# Substitutions in a minibinder against a ubiquitin-like domain

The target is a ubiquitin-like domain-containing protein from Cyprinodontiformes.

Target sequence: MGRIYQVVVLVTGLDGQKITIDLCDNEKDMQRITVLELKQKIVGRIPGIPAGRTISDMKLIFGNKRLEADDTRLCEYGVIHKSSIHMVISLDGGPSL

Starting binder: QEMSAKELAKEVYRKYKQKFPNAEVYLAFDGNTVYVIFDSKEGVEIIEFRAKKSPIEALKAILKALNQ

Folding the sequences together gives this model.
């Protein structure tokens, strides 16, 4: 109660970008946050990525699972406080080609 | 002159694409740790390579494992 629930997002690519996303401040809301809401919180936090363009192209990976269903709750994928999530950016030429 | 982290990463990417041409391959960096992410019809796999001194050390270990 009163703790900040967070995840860590690791961005693919050579720049080593890592951001901490604050999700909510209580367990009830943590059990309700969806993949779409997480994507919305990530938008605008990664330099060089236009906000409107990345939600539909954003791919999030947690463990061996793609977080594909935007209306699905994060907890249904097993995401908990301080989980690490990979964000895949599909760029021309792959990683720094 | 030694190969840069970017040059080594490109070689790692090239080698993995050669071995797994039907998978999407991505690299991610967290300090001295390199993640190699494979995304294909068979699913997602992530391989973690940790080094003590630099990401270059991790990339070299990956290339050695790929028969460099």
């Amino acid at each position: 109660m009163g703790r900040i629930y967070q995840v860590v997002v690791l961005v693919t690519g050579l720049d080593g970008q890592k951001i901490t996303i604050d999700l909510c401040d209580n367990e009830k809301d943590m059990q309700r946050i969806t993949v779409l809401e997480l994507k919305q919180k990530i938008v605008g936090r990664i330099p060089g990525i236009p906000a409107g363009r990345t939600i539909s192209d954003m791919k999030l990976i947690f463990g061996n699972k793609r977080l594909e269903a935007d209306d699905t709750r994060l907890c249904e994928y097993g995401v908990i406080h301080k989980s690490s999530i990979h964000m895949v950016i599909s760029l021309d030429g792959g990683p720094s080609l | 002159q030694e190969m840069s982290a970017k040059e080594l990463a490109k070689e790692v990417y090239r080698k993995y694409k050669q071995k797994f041409p039907n998978a999407e391959v991505y690299l991610a960096f967290d300090g001295n740790t390199v993640y190699v992410i494979f995304d294909s019809k068979e699913g997602v796999e992530i391989i973690e390579f940790r080094a003590k001194k630099s990401p270059i050390e991790a990339l070299k270990a990956i290339l050695k494992a790929l028969n460099q």

All structures and binding effects here come from computation rather than measurement.

## A9E/F29P

A9E/F29P is predicted to impair binding severely, and no reliable complex emerges. In the template, F29 on the binder's first strand rests against target loop residues G13 and L14, while helix residue A9 grazes L14. Proline removes both the aromatic ring and a backbone hydrogen-bond donor, and glutamate brings charge near a leucine; either could be responsible.

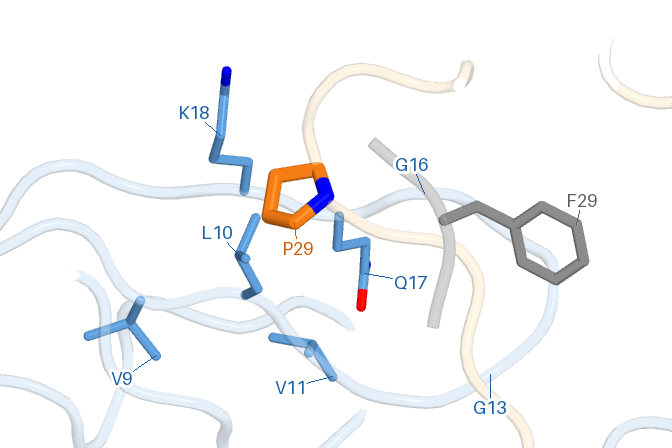
F29P laid onto the template's pose near target G13 and G16, with the old side chain gray, the new one orange and target residues blue. Here and below, any dashes link polar atoms that lie close in one sampled model; the text counts only contacts that most of the models share.

## A5K/K10L

Predicted affinity is higher with A5K/K10L. Both positions lie in the binder's first helix and previously offered little contact. K5 now hydrogen-bonds to the backbone of target L14, and the binder's new L10 settles against target L97, a natural nonpolar pairing. This design becomes the template.

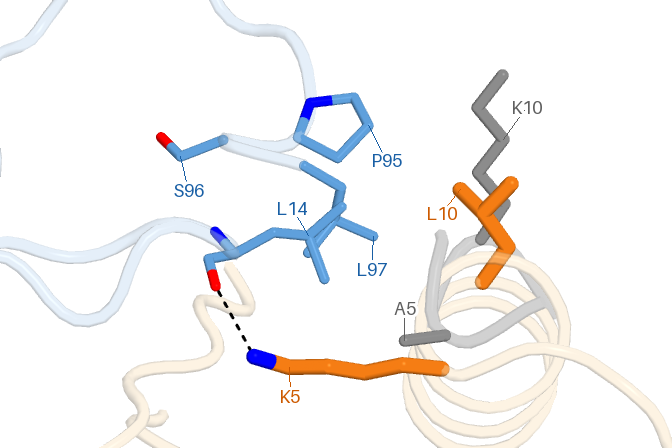
A5K/K10L with target L14, P95 and L97.

## K5W/F29S

K5W/F29S lowers predicted affinity sharply. W5 leans on target L14 but gives up the lysine's hydrogen bond, while serine only skims the target's G13–G16 loop. Tryptophan apparently cannot make up for these losses.

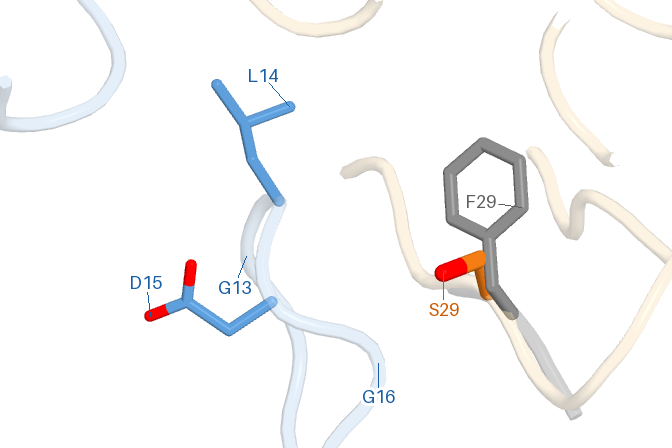
F29S beside target G13, L14, D15 and G16.

## A9W/Y26L/L27F/D39E

This combination is predicted to impair binding greatly and yields no dependable pose. In the template, binder Y26 touches target T12 and V88, the backbone of L27 pairs with target G13, and second-strand D39 forms salt bridges with target K59 and R66. Tryptophan might crowd the space around A9, but no single cause can be identified.

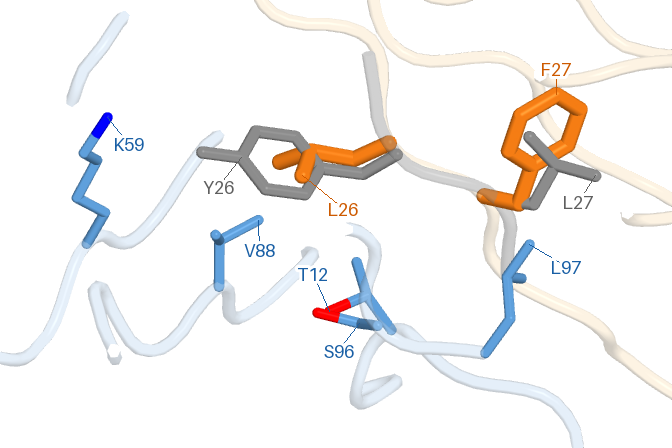
Y26L/L27F laid onto the template's pose near target T12, V88 and L97.

## Y26E/V44L

With Y26E/V44L, predicted affinity is much lower. E26 keeps contact with target T12 and hydrogen-bonds to S96, but leaves the nonpolar V88. On the binder's third strand, L44 adds target K65 to the valine's partners I61, N64 and R66, while binder S40 loses its backbone hydrogen bond to R66. The new contacts seem a poor exchange for the old.

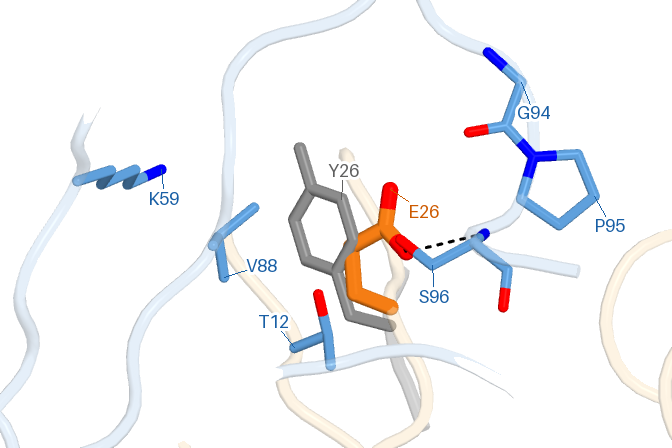
Y26E among target T12, V88 and S96.

## A28W/F29Y/V44L/I46V

A large fall in predicted affinity follows A28W/F29Y/V44L/I46V, and the binder cannot be placed with confidence. The template's small A28 sits against target T12, so tryptophan may not fit there. Changes facing the target's G13–L14 loop, I61 and H86 could also contribute.

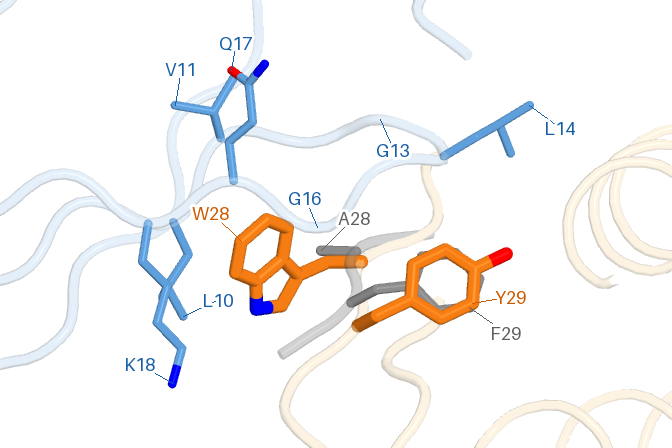
A28W/F29Y near target L10, G13 and L14.

## Y35T/I37S

Y35T/I37S is predicted to impair binding heavily. Both second-strand residues originally lie against target H86, with Y35 also reaching target L10. T35 retains only H86, and S37 hardly meets it. Smaller, polar side chains probably leave this face of the target's sheet poorly covered.

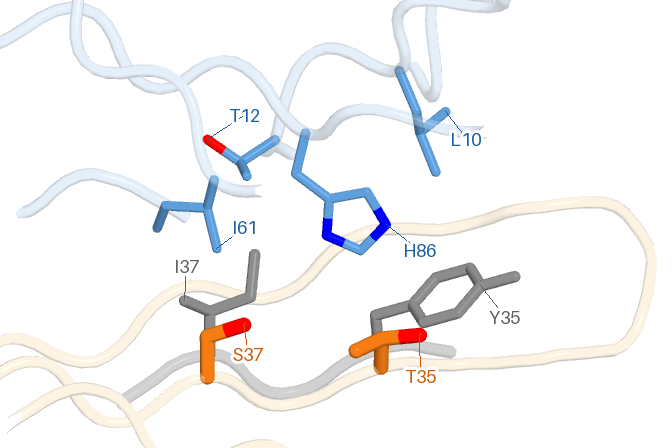
Y35T/I37S opposite target L10, I61 and H86.

## K6R/Y26H

K6R/Y26H is predicted to improve binding and gives the new template. R6 lies along target L14 as the lysine did, and H26 preserves the tyrosine's contacts with target T12 and V88. With the partners unchanged, the contacts do not explain the gain.

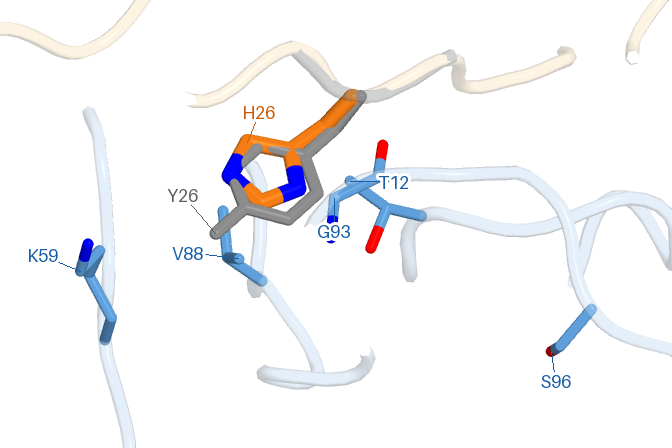
Y26H beside target T12 and V88.

## D30Y/I46A

Predicted affinity drops steeply with D30Y/I46A. At the end of the binder's first strand, Y30 still touches target L10 and K18, but a hydrogen bond replaces the salt bridge to K18. Alanine at 46 largely withdraws from target H86. Lost charge pairing and lost surface coverage are both plausible causes.

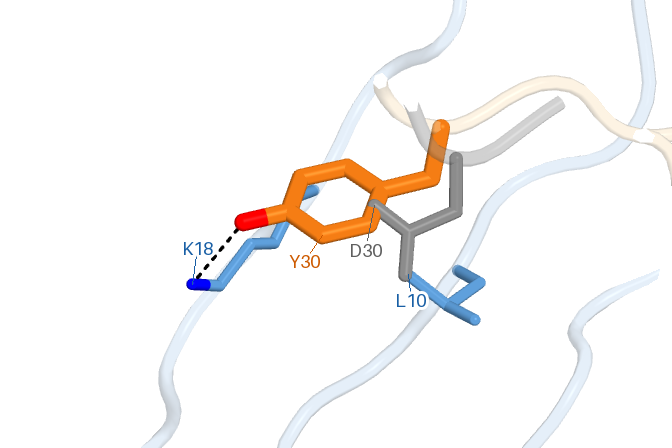
D30Y with target L10 and K18.

## E11A/I46T

E11A/I46T leaves predicted affinity about the same, so the template stays. Binder position 11 has no lasting target contact in either form. T46 trades the isoleucine's contact with target H86 for hydrogen bonds to the G63 backbone and, through its own backbone, to N64. The exchange appears roughly even.

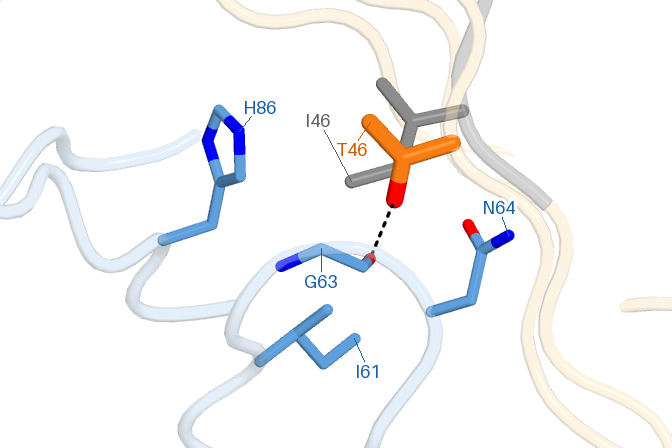
I46T near target G63, N64 and H86.

## R6M/L27W

R6M/L27W is predicted to impair binding substantially. M6 still meets target L14, and W27 keeps the backbone pairing with target G13 while adding contact with L14 and L97. These contacts do not account for the decline, though the lost positive charge or the indole's bulk might.

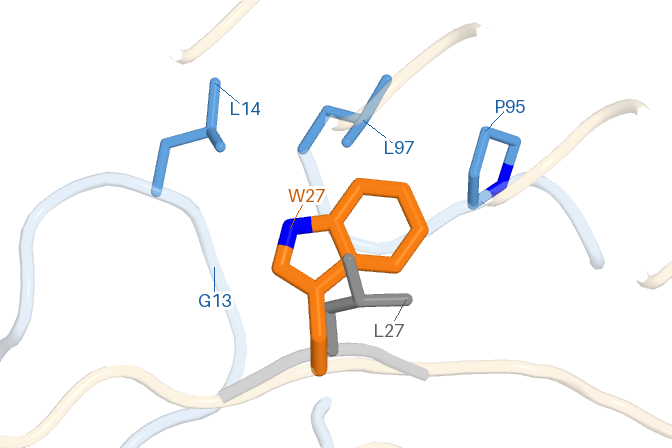
L27W among target G13, L14 and L97.

## Y13D/F29H/Y35F/I37T

Here predicted affinity is far lower. Aspartate at binder helix position 13 abandons the tyrosine's contact with target G94 and P95. H29 shifts from target G13 and L14 toward D15 and G16, and T37 only brushes I61 and H86. F35 keeps the tyrosine's partners, so the loss more likely reflects reduced nonpolar contact at the other positions.

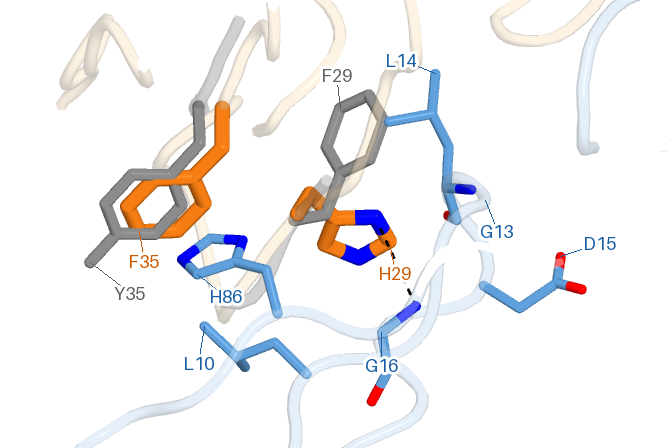
F29H/Y35F with target L10, D15, G16 and H86.

## A28L/F29T

For A28L/F29T, the prediction is much weaker binding. L28 extends beyond target T12 to L10, V11 and H86, and T29 hydrogen-bonds to the backbone of target G13, L14 and G16. However, binder R6 loses contact with target L14, as does Y35 with target L10. The substitutions may gain local contacts by displacing their neighbors.

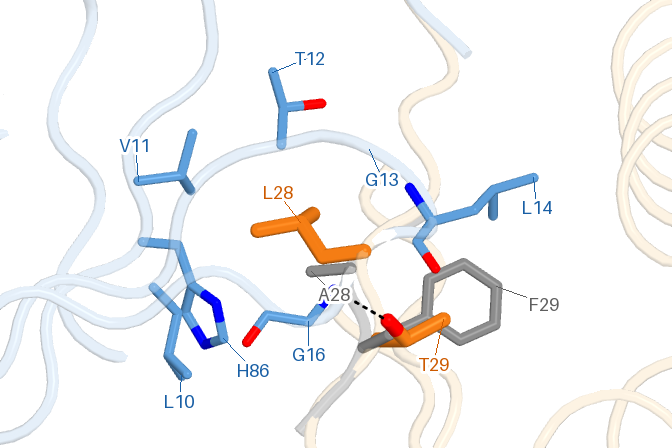
A28L/F29T along target L10–L14, G16 and H86.

## L27F/A28T/F38L/I46T

Predicted affinity rises with L27F/A28T/F38L/I46T, which becomes the template. F27 keeps the backbone pairing with target G13 and reaches L97. T28 fits against target L10, T12 and H86, hydrogen-bonding to the histidine. T46 bonds to target G63 and N64 while also touching H86, and L38 stays clear of the target. Since I46T was about neutral alongside E11A, positions 27 and 28 are plausible sources of the gain, though neither is tested alone.

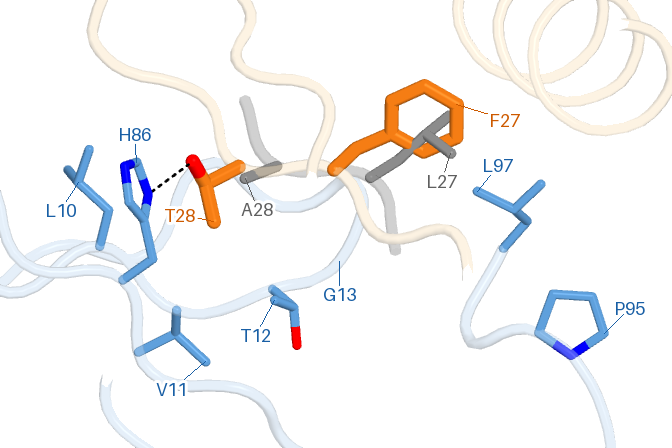
L27F/A28T with target L10, T12, G13, H86 and L97.

## K5I/T28D/F29I/D39S

This set of substitutions is predicted to impair binding. I5 touches target L14 without the lysine's hydrogen bond, I29 loses target G13, and S39 replaces the salt bridges to target K59 and R66 with a hydrogen bond to R66. D28 keeps the threonine's partners and adds a bond to the target T12 backbone, evidently without offsetting the other changes.

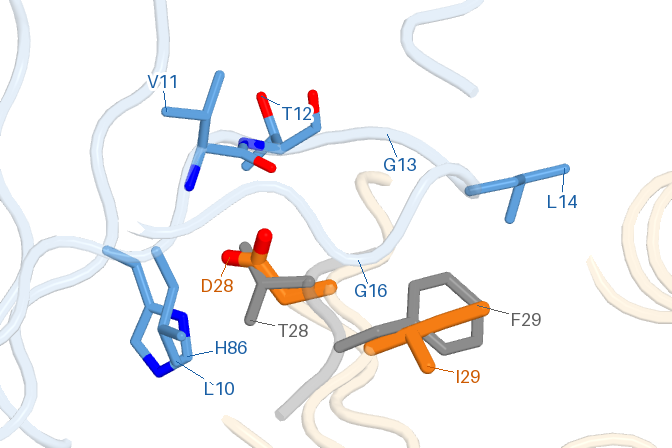
T28D/F29I near target T12, G13, L14 and H86.

## K5E/A9Q

Predicted affinity is lower for K5E/A9Q. Glutamate cannot donate the lysine's hydrogen bond to target L14, and Q9 only grazes that residue. Binder R6 and Y13 also lose contact with target L14 and P95, respectively, and F27 loses its backbone pairing with G13, suggesting that the disturbance spreads beyond the helix.

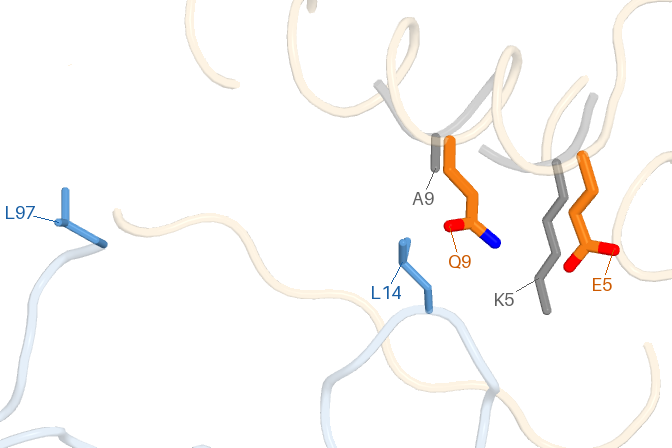
K5E/A9Q near target L14 and L97.

## R6A/F29L/D30E/D39E

R6A/F29L/D30E/D39E reduces predicted affinity. A6 loses the arginine's contact with target L14 and its hydrogen bond to the L97 backbone. L29 exchanges target G13 for G16, and E30 forfeits the salt bridge to target K18 despite keeping its charge. E39 preserves the bridges to target K59 and R66, making it a less likely cause.

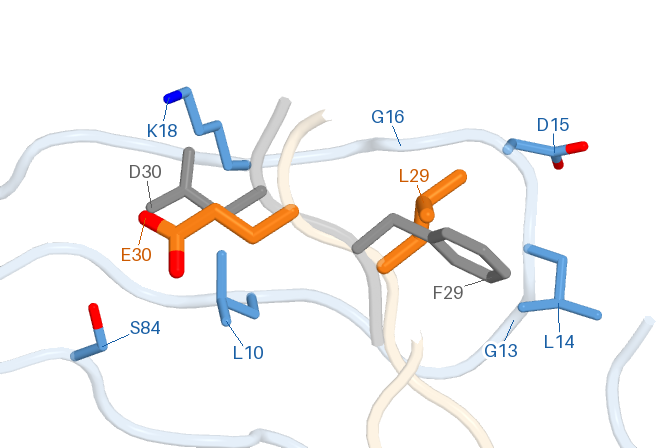
F29L/D30E with target G13, L14, G16 and K18.

## What the predictions favor

The best design carries A5K/K6R/K10L/Y26H/L27F/A28T/F38L/I46T. Its modelled interface is confident, and its predicted affinity is far higher than that of the starting binder.

Final binder: QEMSKRELALEVYRKYKQKFPNAEVHFTFDGNTVYVILDSKEGVETIEFRAKKSPIEALKAILKALNQ

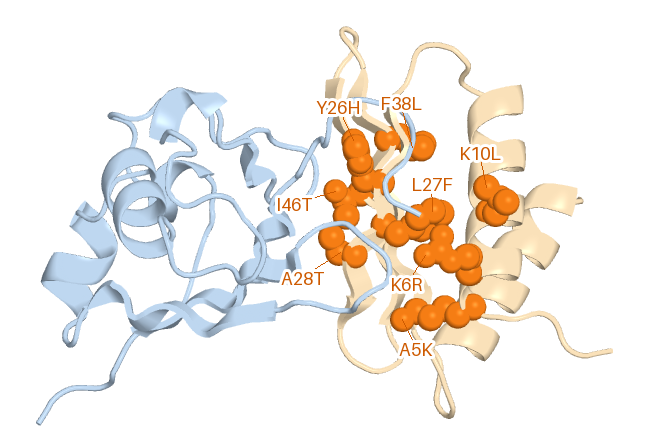
The final complex, with the target pale blue, the binder pale orange and side chains that differ from the start as orange spheres.

Because substitutions come in groups, preferences at single positions are inferences. The predictions favor a first strand that pairs with target G13 through binder position 27 and carries rings at 26, 27 and 29, facing target V88, L97 and L14, respectively. Every design that replaces F29 has lower predicted affinity. Threonine suits position 28, where it can hydrogen-bond to target H86.

On the helix, the predictions favor lysine at 5 and arginine at 6 to reach target backbone, a small residue at 9, and leucine at 10 and tyrosine at 13 to cover target L97 and P95. On the remaining strands, Y35 and I37 cover target H86, V44 meets I61, and position 46 accepts isoleucine or threonine. Binder D30 pairs with target K18, and an acid at 39 with K59 and R66.

The predictions argue against shrinking the side chains over target H86, giving up those salt bridges, or placing tryptophan on the binder's helix or first strand at the positions tried. Added contacts offer little when they come at the cost of existing ones.